# Editing a nanobody against a CBS-domain-containing membrane protein

The target was a CBS-domain-containing membrane protein from Nocardiopsaceae.

Target sequence: MLVAQVMRTPTVLLTEESSIREAAAEFVAQGVIAAPVVDRAGELVGIVTEIDLLRRGFLTDPRATAVRGPEPRQDPPRTVGEVMTRNVVTTRENRDVAELTELMVRERIRTVPVVRDGRLVGLVGRTDLLRAHSSPDAHVEAALDEALSVGAPYVKGWKAAVTAGTARISAPGANAAEQGLLALVARTVPGVNRVLVTDGAEETASAEETATGTHSAPADEG

Starting nanobody: QVQLQESGGGLVQAGGSLRLSCAASERISRIFTVGWYRQAPGKEREFVATITRSGSTDYADSVKGRFTISRDNAKNTVYLQMNSLKPEDTAVYYCAALLWHDNELQQYWGQGTQVTVSS

The two are predicted to dock like this:
């Protein structure tokens, strides 16, 4: 299983000049625990976590406890650049997920940016790895959805599911040539052993069949 | 492909004001950062201002307090309000956007708009 099959597109990106307050608001709004930090050209320069923001971002309220400590409202204003990790452990799209998992456990890393030639292409968090272990078919299914979106971009309205290495593609209104293209592209996906394509009126009838599942065609990329 | 179109440049007297606009072909809610850069003749392109999707702003020291960057998601437009303009602000002003396209983070540039500040 490759990193490309489990990684996610970041929903939060920050700059070094982003304020800690606004970074925290984005974490809450988008439900993330970490974000990559990029320069103005989009190159990765760091990572910041919710722990980084919490540990260094709030003053102690004297009403909450008798525990003393000077809390520094006298400190200069803080930015993401002041609290982020600069020597970021990264991975590549073609890396083995098992190797990445061992690295993240050993180094106690919760989130790893995925880079290609210094360019940010994704993130992998612990939840992504746990999902990979709990549902192998779901990862083959995600790879299938990507492959169909790239390899057959003009065939619309398909839905794909994977069960035990069998890909089932529903493409209402697809002609025989379009069904053949979907099947050809699907067979290129690692972990797909069999392909069944239907158009809702007639399916390619042969001895290969059996499974249930549904997945929506991707429509959310820009 | 993402297209950016600047407008609002022109000739202005020193101490005057201009408002630059950058209209995007993509929804700016999908754009992580939009920035303004400028290039005077014979000089390198320099940073002026940025705004993130979350509203974080940053400014070059030379324009702090005089320039304000803002965004209007409904109009799909980012603005640069330039006040107290000086002759050294004379440059071609470029809009740049940073967003995901083709599974990677990419930067896109507008054509530029001329700002000339006469003394």
């Amino acid at each position: 299983m490759l990193v490309a099959q489990v990684m996610r597109t970041p929903t939060v990106l920050l700059t070094e000049e982003s304020s800690i307050r606004e970074a925290a608001a984005e974490f809450v709004a988008q439900g993330v625990i970490a974000a990559p930090v990029v320069d103005r050209a989009g190159e990765l320069v760091g990572i910041v976590t919710e722990i980084d923001l919490l540990r260094r971002g709030f003053l102690t309220d004297p009403r909450a406890t008798a525990v003393r400590g000077p809390e520094p409202r006298q400190d200069p204003p803080r930015t993401v650049g002041e609290v982020m990790t600069r020597n970021v452990v990264t991975t590549r799209e073609n890396r083995d997920v098992a190797e990445l998992t061992e690295l993240m456990v050993r180094e106690r890393i919760r989130t790893v940016p995925v880079v290609r030639d210094g360019r940010l292409v994704g993130l992998v968090g612990r939840t992504d790895l746990l999902r990979a272990h709990s549902s192998p078919d779901a990862h083959v299914e995600a790879a299938l959805d990507e492959a169909l979106s790239v390899g057959a971009p003009y065939v619309k309205g398909w839905k794909a599911a994977v069960t035990a290495g069998t890909a089932r593609i529903s493409a209402p209104g697809a002609n025989a040539a379009e069904q053949g293209l979907l099947a050809l592209v699907a067979r290129t996906v690692p972990g797909v052993n069999r392909v069944l394509v239907t158009d809702g009126a007639e399916e390619t009838a042969s001895a290969e069949e059996t499974a249930t599942g549904t997945h929506s065609a991707p429509a959310d990329e820009g | 492909q993402v297209q950016l179109q600047e407008s609002g440049g022109g000739l202005v007297q020193a101490g005057g004001s201009l408002r630059l606009s950058c209209a995007a072909s993509e929804r700016i809610s999908r754009i992580f950062t939009v920035g303004w850069y400028r290039q005077a003749p014979g000089k390198e392109r320099e940073f002026v201002a940025t705004i993130t999707r979350s509203g974080s702003t940053d400014y070059a020291d030379s324009v702090k307090g005089r320039f304000t960057i803002s965004r209007d998601n409904a109009k799909n437009t980012v603005y640069l309000q330039m006040n107290s303009l000086k002759p050294e602000d004379t440059a071609v002003y470029y809009c740049a956007a940073l967003l995901w396209h083709d599974n990677e983070l990419q930067q896109y540039w507008g054509q530029g708009t001329q700002v000339t500040v006469s003394s």

All structures and effects on binding described here were computed, and none was tested by experiment.

Design 1. R53H, W100A and N103G were made in the starting binder, the first reference. R53 had hydrogen-bonded to the target's T11 backbone and formed a salt bridge with E26; W100 had covered target T9, P10, L120 and V121; N103 had grazed V121. Computationally, the edited binder bound far less favorably and was dropped. It had no reliable placement. Losing tryptophan's broad surface was a plausible cause, though the edits were not separated.

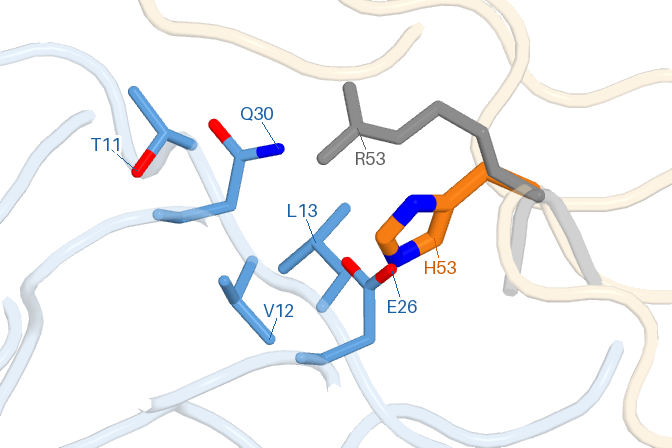
R53H overlaid on the earlier pose, with the old side chain gray, the new one orange and target T11, L13 and E26 blue. The close-ups each come from a single predicted structure, whose polar contacts are dashed; the text follows the consensus of the predictions, so the two can differ.

Design 2. S54R, S56K and L105W replaced serines that met target E26 and E22, respectively, and a leucine lying against target L13, V38 and G42. Modeling suggested a large loss of affinity, and the reference stayed. No dependable binding mode emerged. The new positive charges faced glutamates, but all three side chains were larger, so crowding may have outweighed attraction.

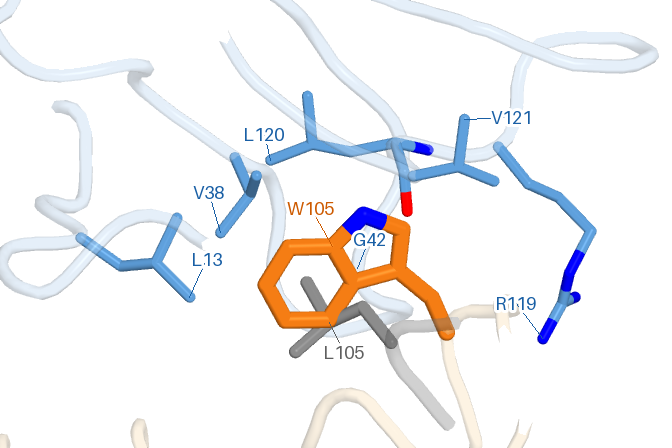
L105W overlaid on the earlier pose, among target L13, V38, G42 and L120.

Design 3. E104F removed a CDR3 glutamate that formed salt bridges with target R116 and R119. Predicted target engagement was comparable to the reference, which was retained. The phenylalanine rested against target R119 and V121. Either nonpolar contact made up for the salt bridges, or they had contributed little.

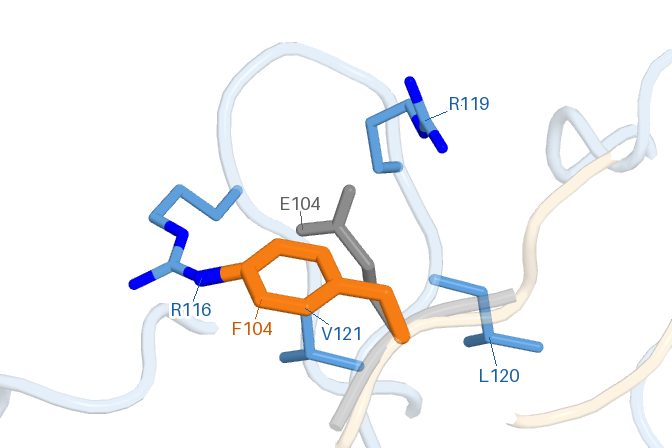
E104F beside target R116, R119, L120 and V121.

Design 4. F32L and D58T changed a CDR1 ring lying on target L13 and a CDR2 aspartate that paired with target R40 while sitting near E17. Computationally, this binder bound far less favorably than the reference and was discarded. It could not be placed with confidence, so lost ring packing and a lost charge pair both remained possible explanations.

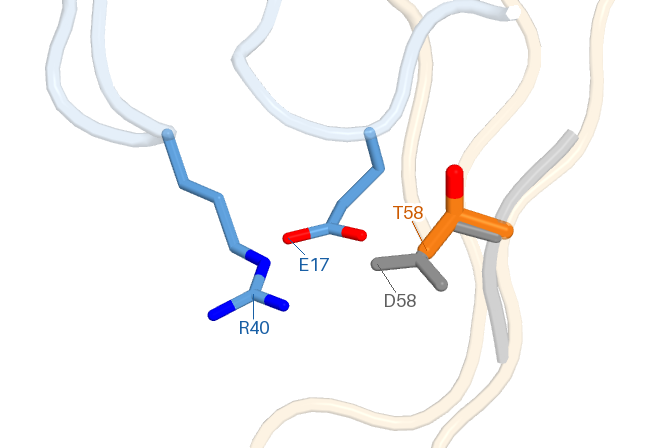
D58T overlaid on the earlier pose, near target E17 and R40.

Design 5. R30K and F32T both fell in CDR1, where R30 had no lasting contact and F32 touched target L13. Modeling suggested that affinity fell sharply, and neither edit was kept. The pose was again uncertain. Suspicion fell on F32T, since a small polar threonine would be a poor substitute for a ring against leucine.

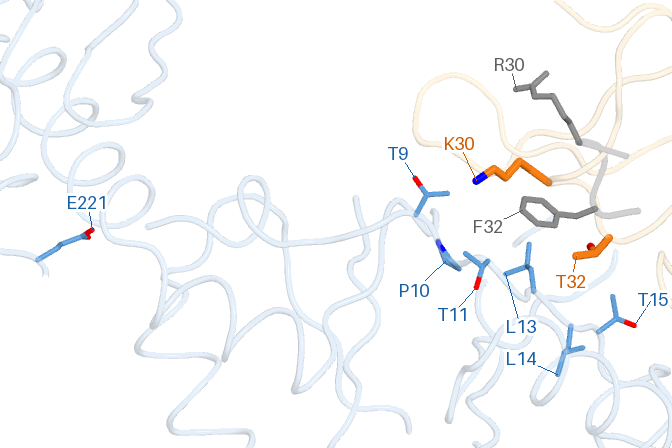
F32T and R30K with target T9, P10, T11, L13, L14 and T15.

Design 6. S54W, L98F and E104M altered residues that touched target E26, G42 and the R116/R119 pair, respectively. Predicted engagement was greatly reduced, leaving the reference in place. There was no trustworthy pose to inspect. Because design 3 had tolerated losing E104, the added bulk at binder position 54 or 98 seemed the likelier problem.

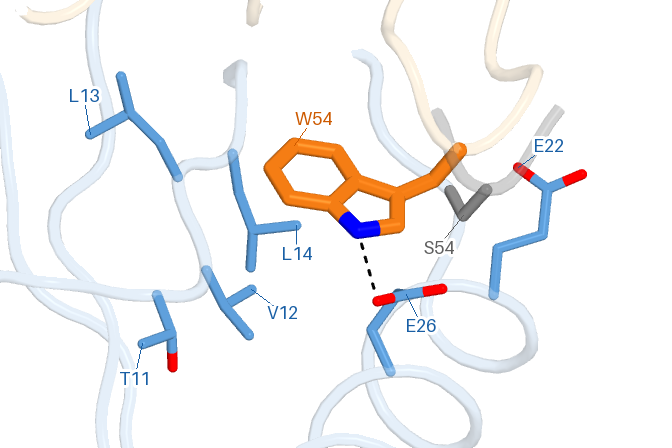
S54W near target L13, L14, E22 and E26.

Design 7. G55A, D58I and L105P came together. G55 had brushed target E22, D58 had met target E17 and R40, and L105 had lain against target L13, V38 and G42. Computationally, the binder bound comparably to the reference, which stayed. Its pose differed, however: I58 touched target A177, G180 and L184, P105 touched target E146 and A147, and A55 had no stable partner. The result therefore did not show that the original site tolerated these edits.

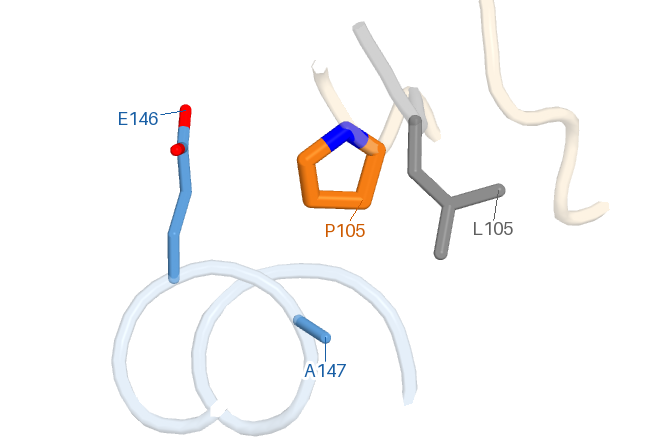
L105P beside target E146 and A147, with the old binder overlaid on the new pose.

Design 8. R30K and S54N changed an arginine with no consistent partner and a serine resting on target E26. Modeling suggested that the binder retained its affinity, and the reference was unchanged. K30 remained free and N54 still touched target E26, while binder R53 lost its salt bridge to that glutamate. This hinted that the bridge was dispensable, and pointed further to F32T as the trouble in design 5.

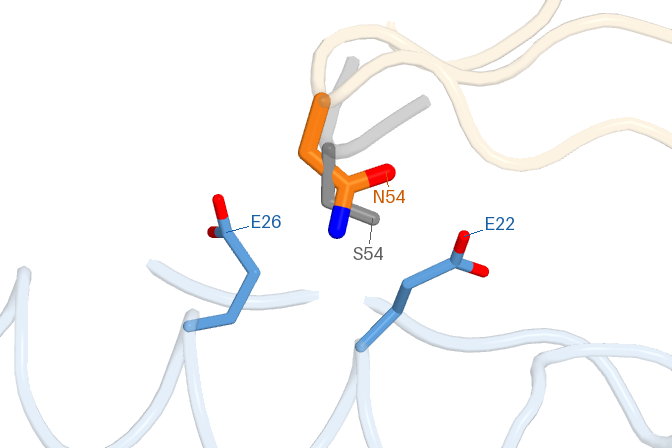
S54N beside target E22 and E26.

Design 9. R53S and E104A shortened two charged residues: R53 had bonded to the target's T11 backbone and E26, and E104 to target R116 and R119. Predicted engagement improved greatly, and this design became the reference. S53 made no persistent contact, and A104 only skimmed target R116, R119, L120 and V121. These contacts did not explain the gain, and neither edit was isolated. Possibly the salt bridges had not repaid the cost of immobilizing charged side chains and stripping away their water.

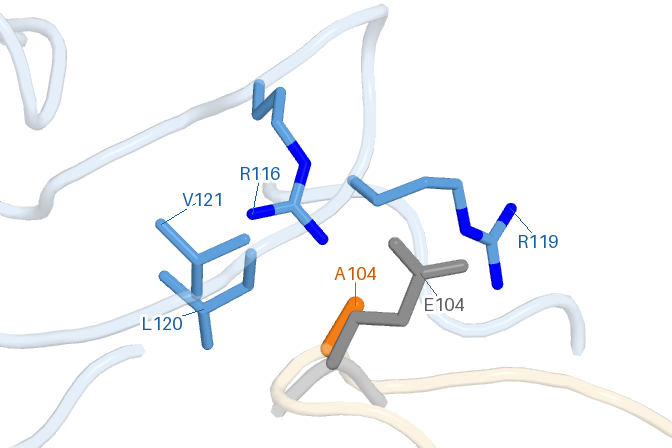
E104A with target R116, R119, L120 and V121.

Design 10. T33M lengthened a CDR1 residue that had made no regular contact with the target. Computationally, the binder carrying it bound more favorably and became the reference. M33 reached target R40. An arginine offers a hydrocarbon stem and a flat face as well as a charge, so the flexible methionine probably supplied packing that threonine was too short to provide.

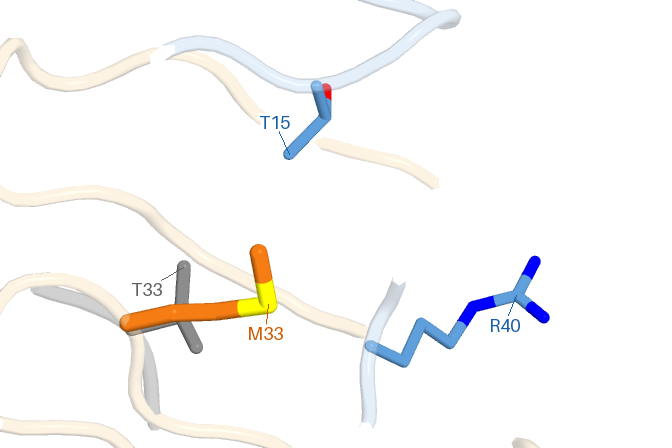
T33M beside target T15 and R40.

Design 11. Q107T replaced a CDR3 glutamine that hydrogen-bonded to the backbone of target R40. Modeling suggested that the binder lost affinity, so Q107 was kept. The threonine made only glancing contact with target A41. Although also polar, it was apparently too short to reach the same backbone partner.

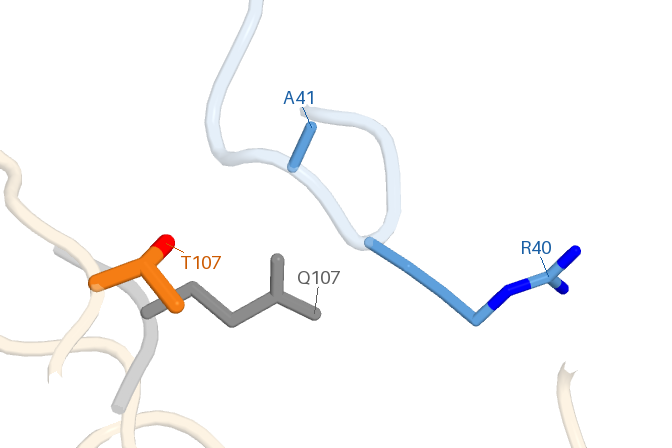
Q107T beside target R40 and A41.

Design 12. S56T added a methyl group to a CDR2 serine that hydrogen-bonded to target E22. The predicted effect on engagement was negligible, and the reference stood. T56 preserved the bond and also leaned on target E17. There seemed to be room for the methyl, but little to gain from placing it beside a glutamate.

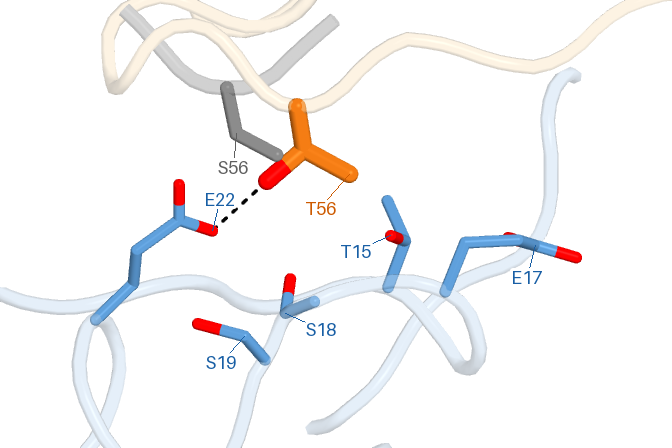
S56T among target T15, E17, S18 and E22.

Design 13. T50V, S56K and L105I were combined. T50 had touched target R40, and S56 had bonded to target E22. In the current reference, L105 nestled among target L13, V38, G42 and L120, sharing a backbone hydrogen bond with L120. Computationally, binding was far less favorable, and the edits were dropped. V50 scarcely reached R40, K56 touched E22 without the hydrogen bond, and I105 kept its backbone bond but lost V38 and G42. Binder F32 also left target L14 and T15. Isoleucine's earlier branch may have fitted poorly, though any of the edits could have contributed.

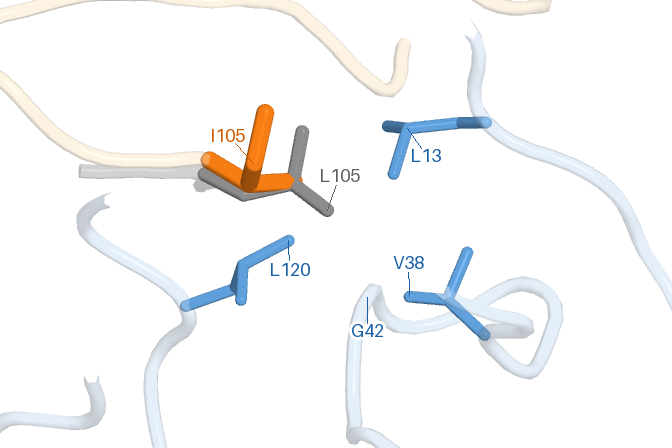
L105I among target L13, V38, G42 and L120.

Design 14. D58E, W100F and N103G changed the aspartate between target E17 and R40, the tryptophan over target T9, P10, L13, L120 and V121, and an asparagine grazing target R116 and V121. Modeling suggested a gain in affinity, and all three entered the new reference. Each kept its predecessor's partners, including the salt bridge to R40, while binder S56 lost its hydrogen bond to target E22. A smaller ring evidently sufficed at position 100, but the contacts did not reveal the source of the gain.

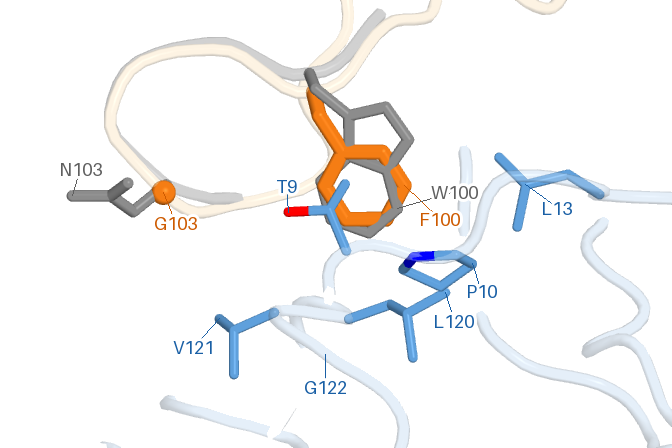
W100F and N103G with target T9, P10, L13, L120 and V121.

Design 15. M33Y and G103W put aromatic rings where methionine lay against target T15 and R40 and glycine lightly met target R116 and V121. Predicted engagement was much reduced, and the reference held. Y33 hydrogen-bonded to the target backbone at L14 and T15 but left R40, and W103 touched target E146. Binder F32 lost target L14, T15 and V38, suggesting that the added bulk disturbed packing worth more than the new bonds.

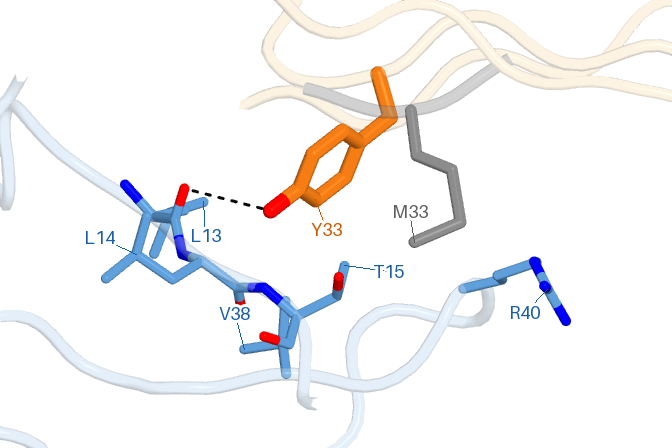
M33Y among target L13, L14, T15, V38 and R40.

Design 16. T50I, L98H and A104V replaced residues lying on target R40, on G42, and loosely beside R116 and R119 through V121, respectively. Computationally, this binder bound far less favorably and was set aside. I50 still touched R40, H98 hydrogen-bonded to the target backbone at R40 and A41, and V104 met target R119 and V121. Binder F32 again lost target L14, T15 and V38, now touching T11. A shifted fit may have been responsible, but no single edit could be blamed.

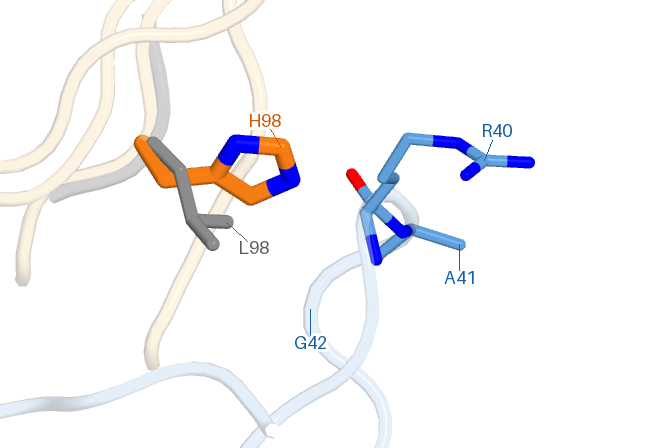
L98H near target R40, A41 and G42, with the old binder overlaid on the new pose.

Design 17. S56H replaced a serine that by now only brushed target S18 and E22. Modeling suggested that affinity was about the same, and the edit was not adopted. H56 lay against target E22 and hydrogen-bonded to it. Meanwhile, binder E58 lost both its salt bridge with target R40 and its closeness to the like charge of target E17, so gains and losses may have cancelled.

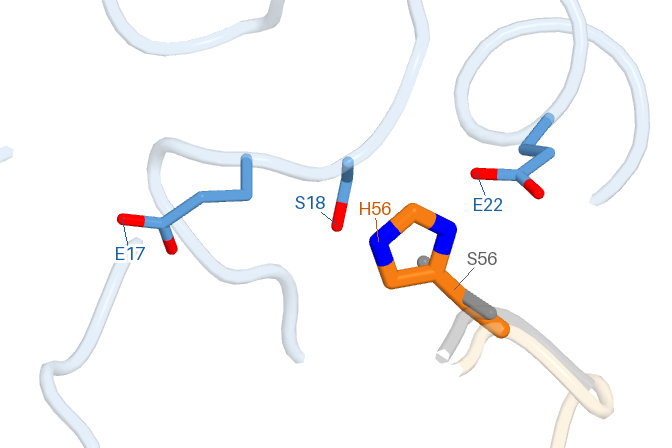
S56H beside target E17, S18 and E22.

The best design overall was design 14, which carried T33M, R53S, D58E, W100F, N103G and E104A. Its interface was modeled with confidence, and it was predicted to bind far better than the starting nanobody.

Final sequence: QVQLQESGGGLVQAGGSLRLSCAASERISRIFMVGWYRQAPGKEREFVATITSSGSTEYADSVKGRFTISRDNAKNTVYLQMNSLKPEDTAVYYCAALLFHDGALQQYWGQGTQVTVSS

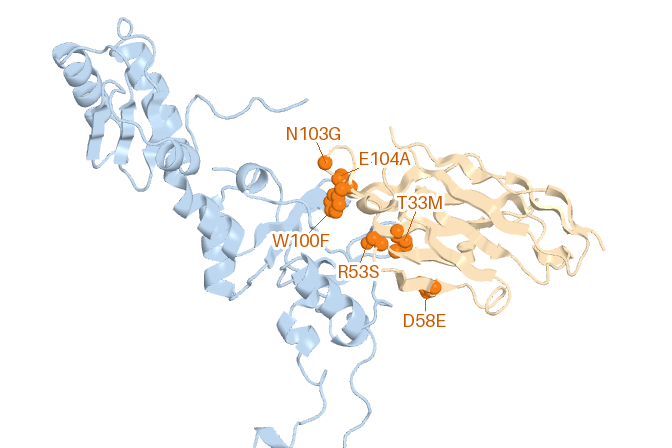
The final complex, with the target pale blue, the binder pale orange and side chains differing from the start as orange spheres.

The predictions favored a binder that laid well-fitted nonpolar side chains across the target surface around L13, V38, G42 and L120. On the binder, this meant phenylalanine at 32, an aromatic ring at 100, and leucines at 98 and 105, the latter also bonding to the target backbone. Target R40 was a second focus, surrounded by binder M33, F47, T50 and the acidic E58, with Q107 holding its backbone. Single edits gave the clearest support, and both favored reach: methionine over threonine at 33, and glutamine over threonine at 107.

The predictions also favored small residues at binder positions 53 and 104, changed together, over the original salt bridges, while position 56 accepted serine, threonine or histidine. They disfavored designs that removed the ring at 32 or 100, put lysine at 56, or introduced bulky side chains at 54 or rings at 33 or 98, although those edits always came with others. Above all, they gave no advantage to new hydrogen bonds that arrived at the expense of the packing around binder F32.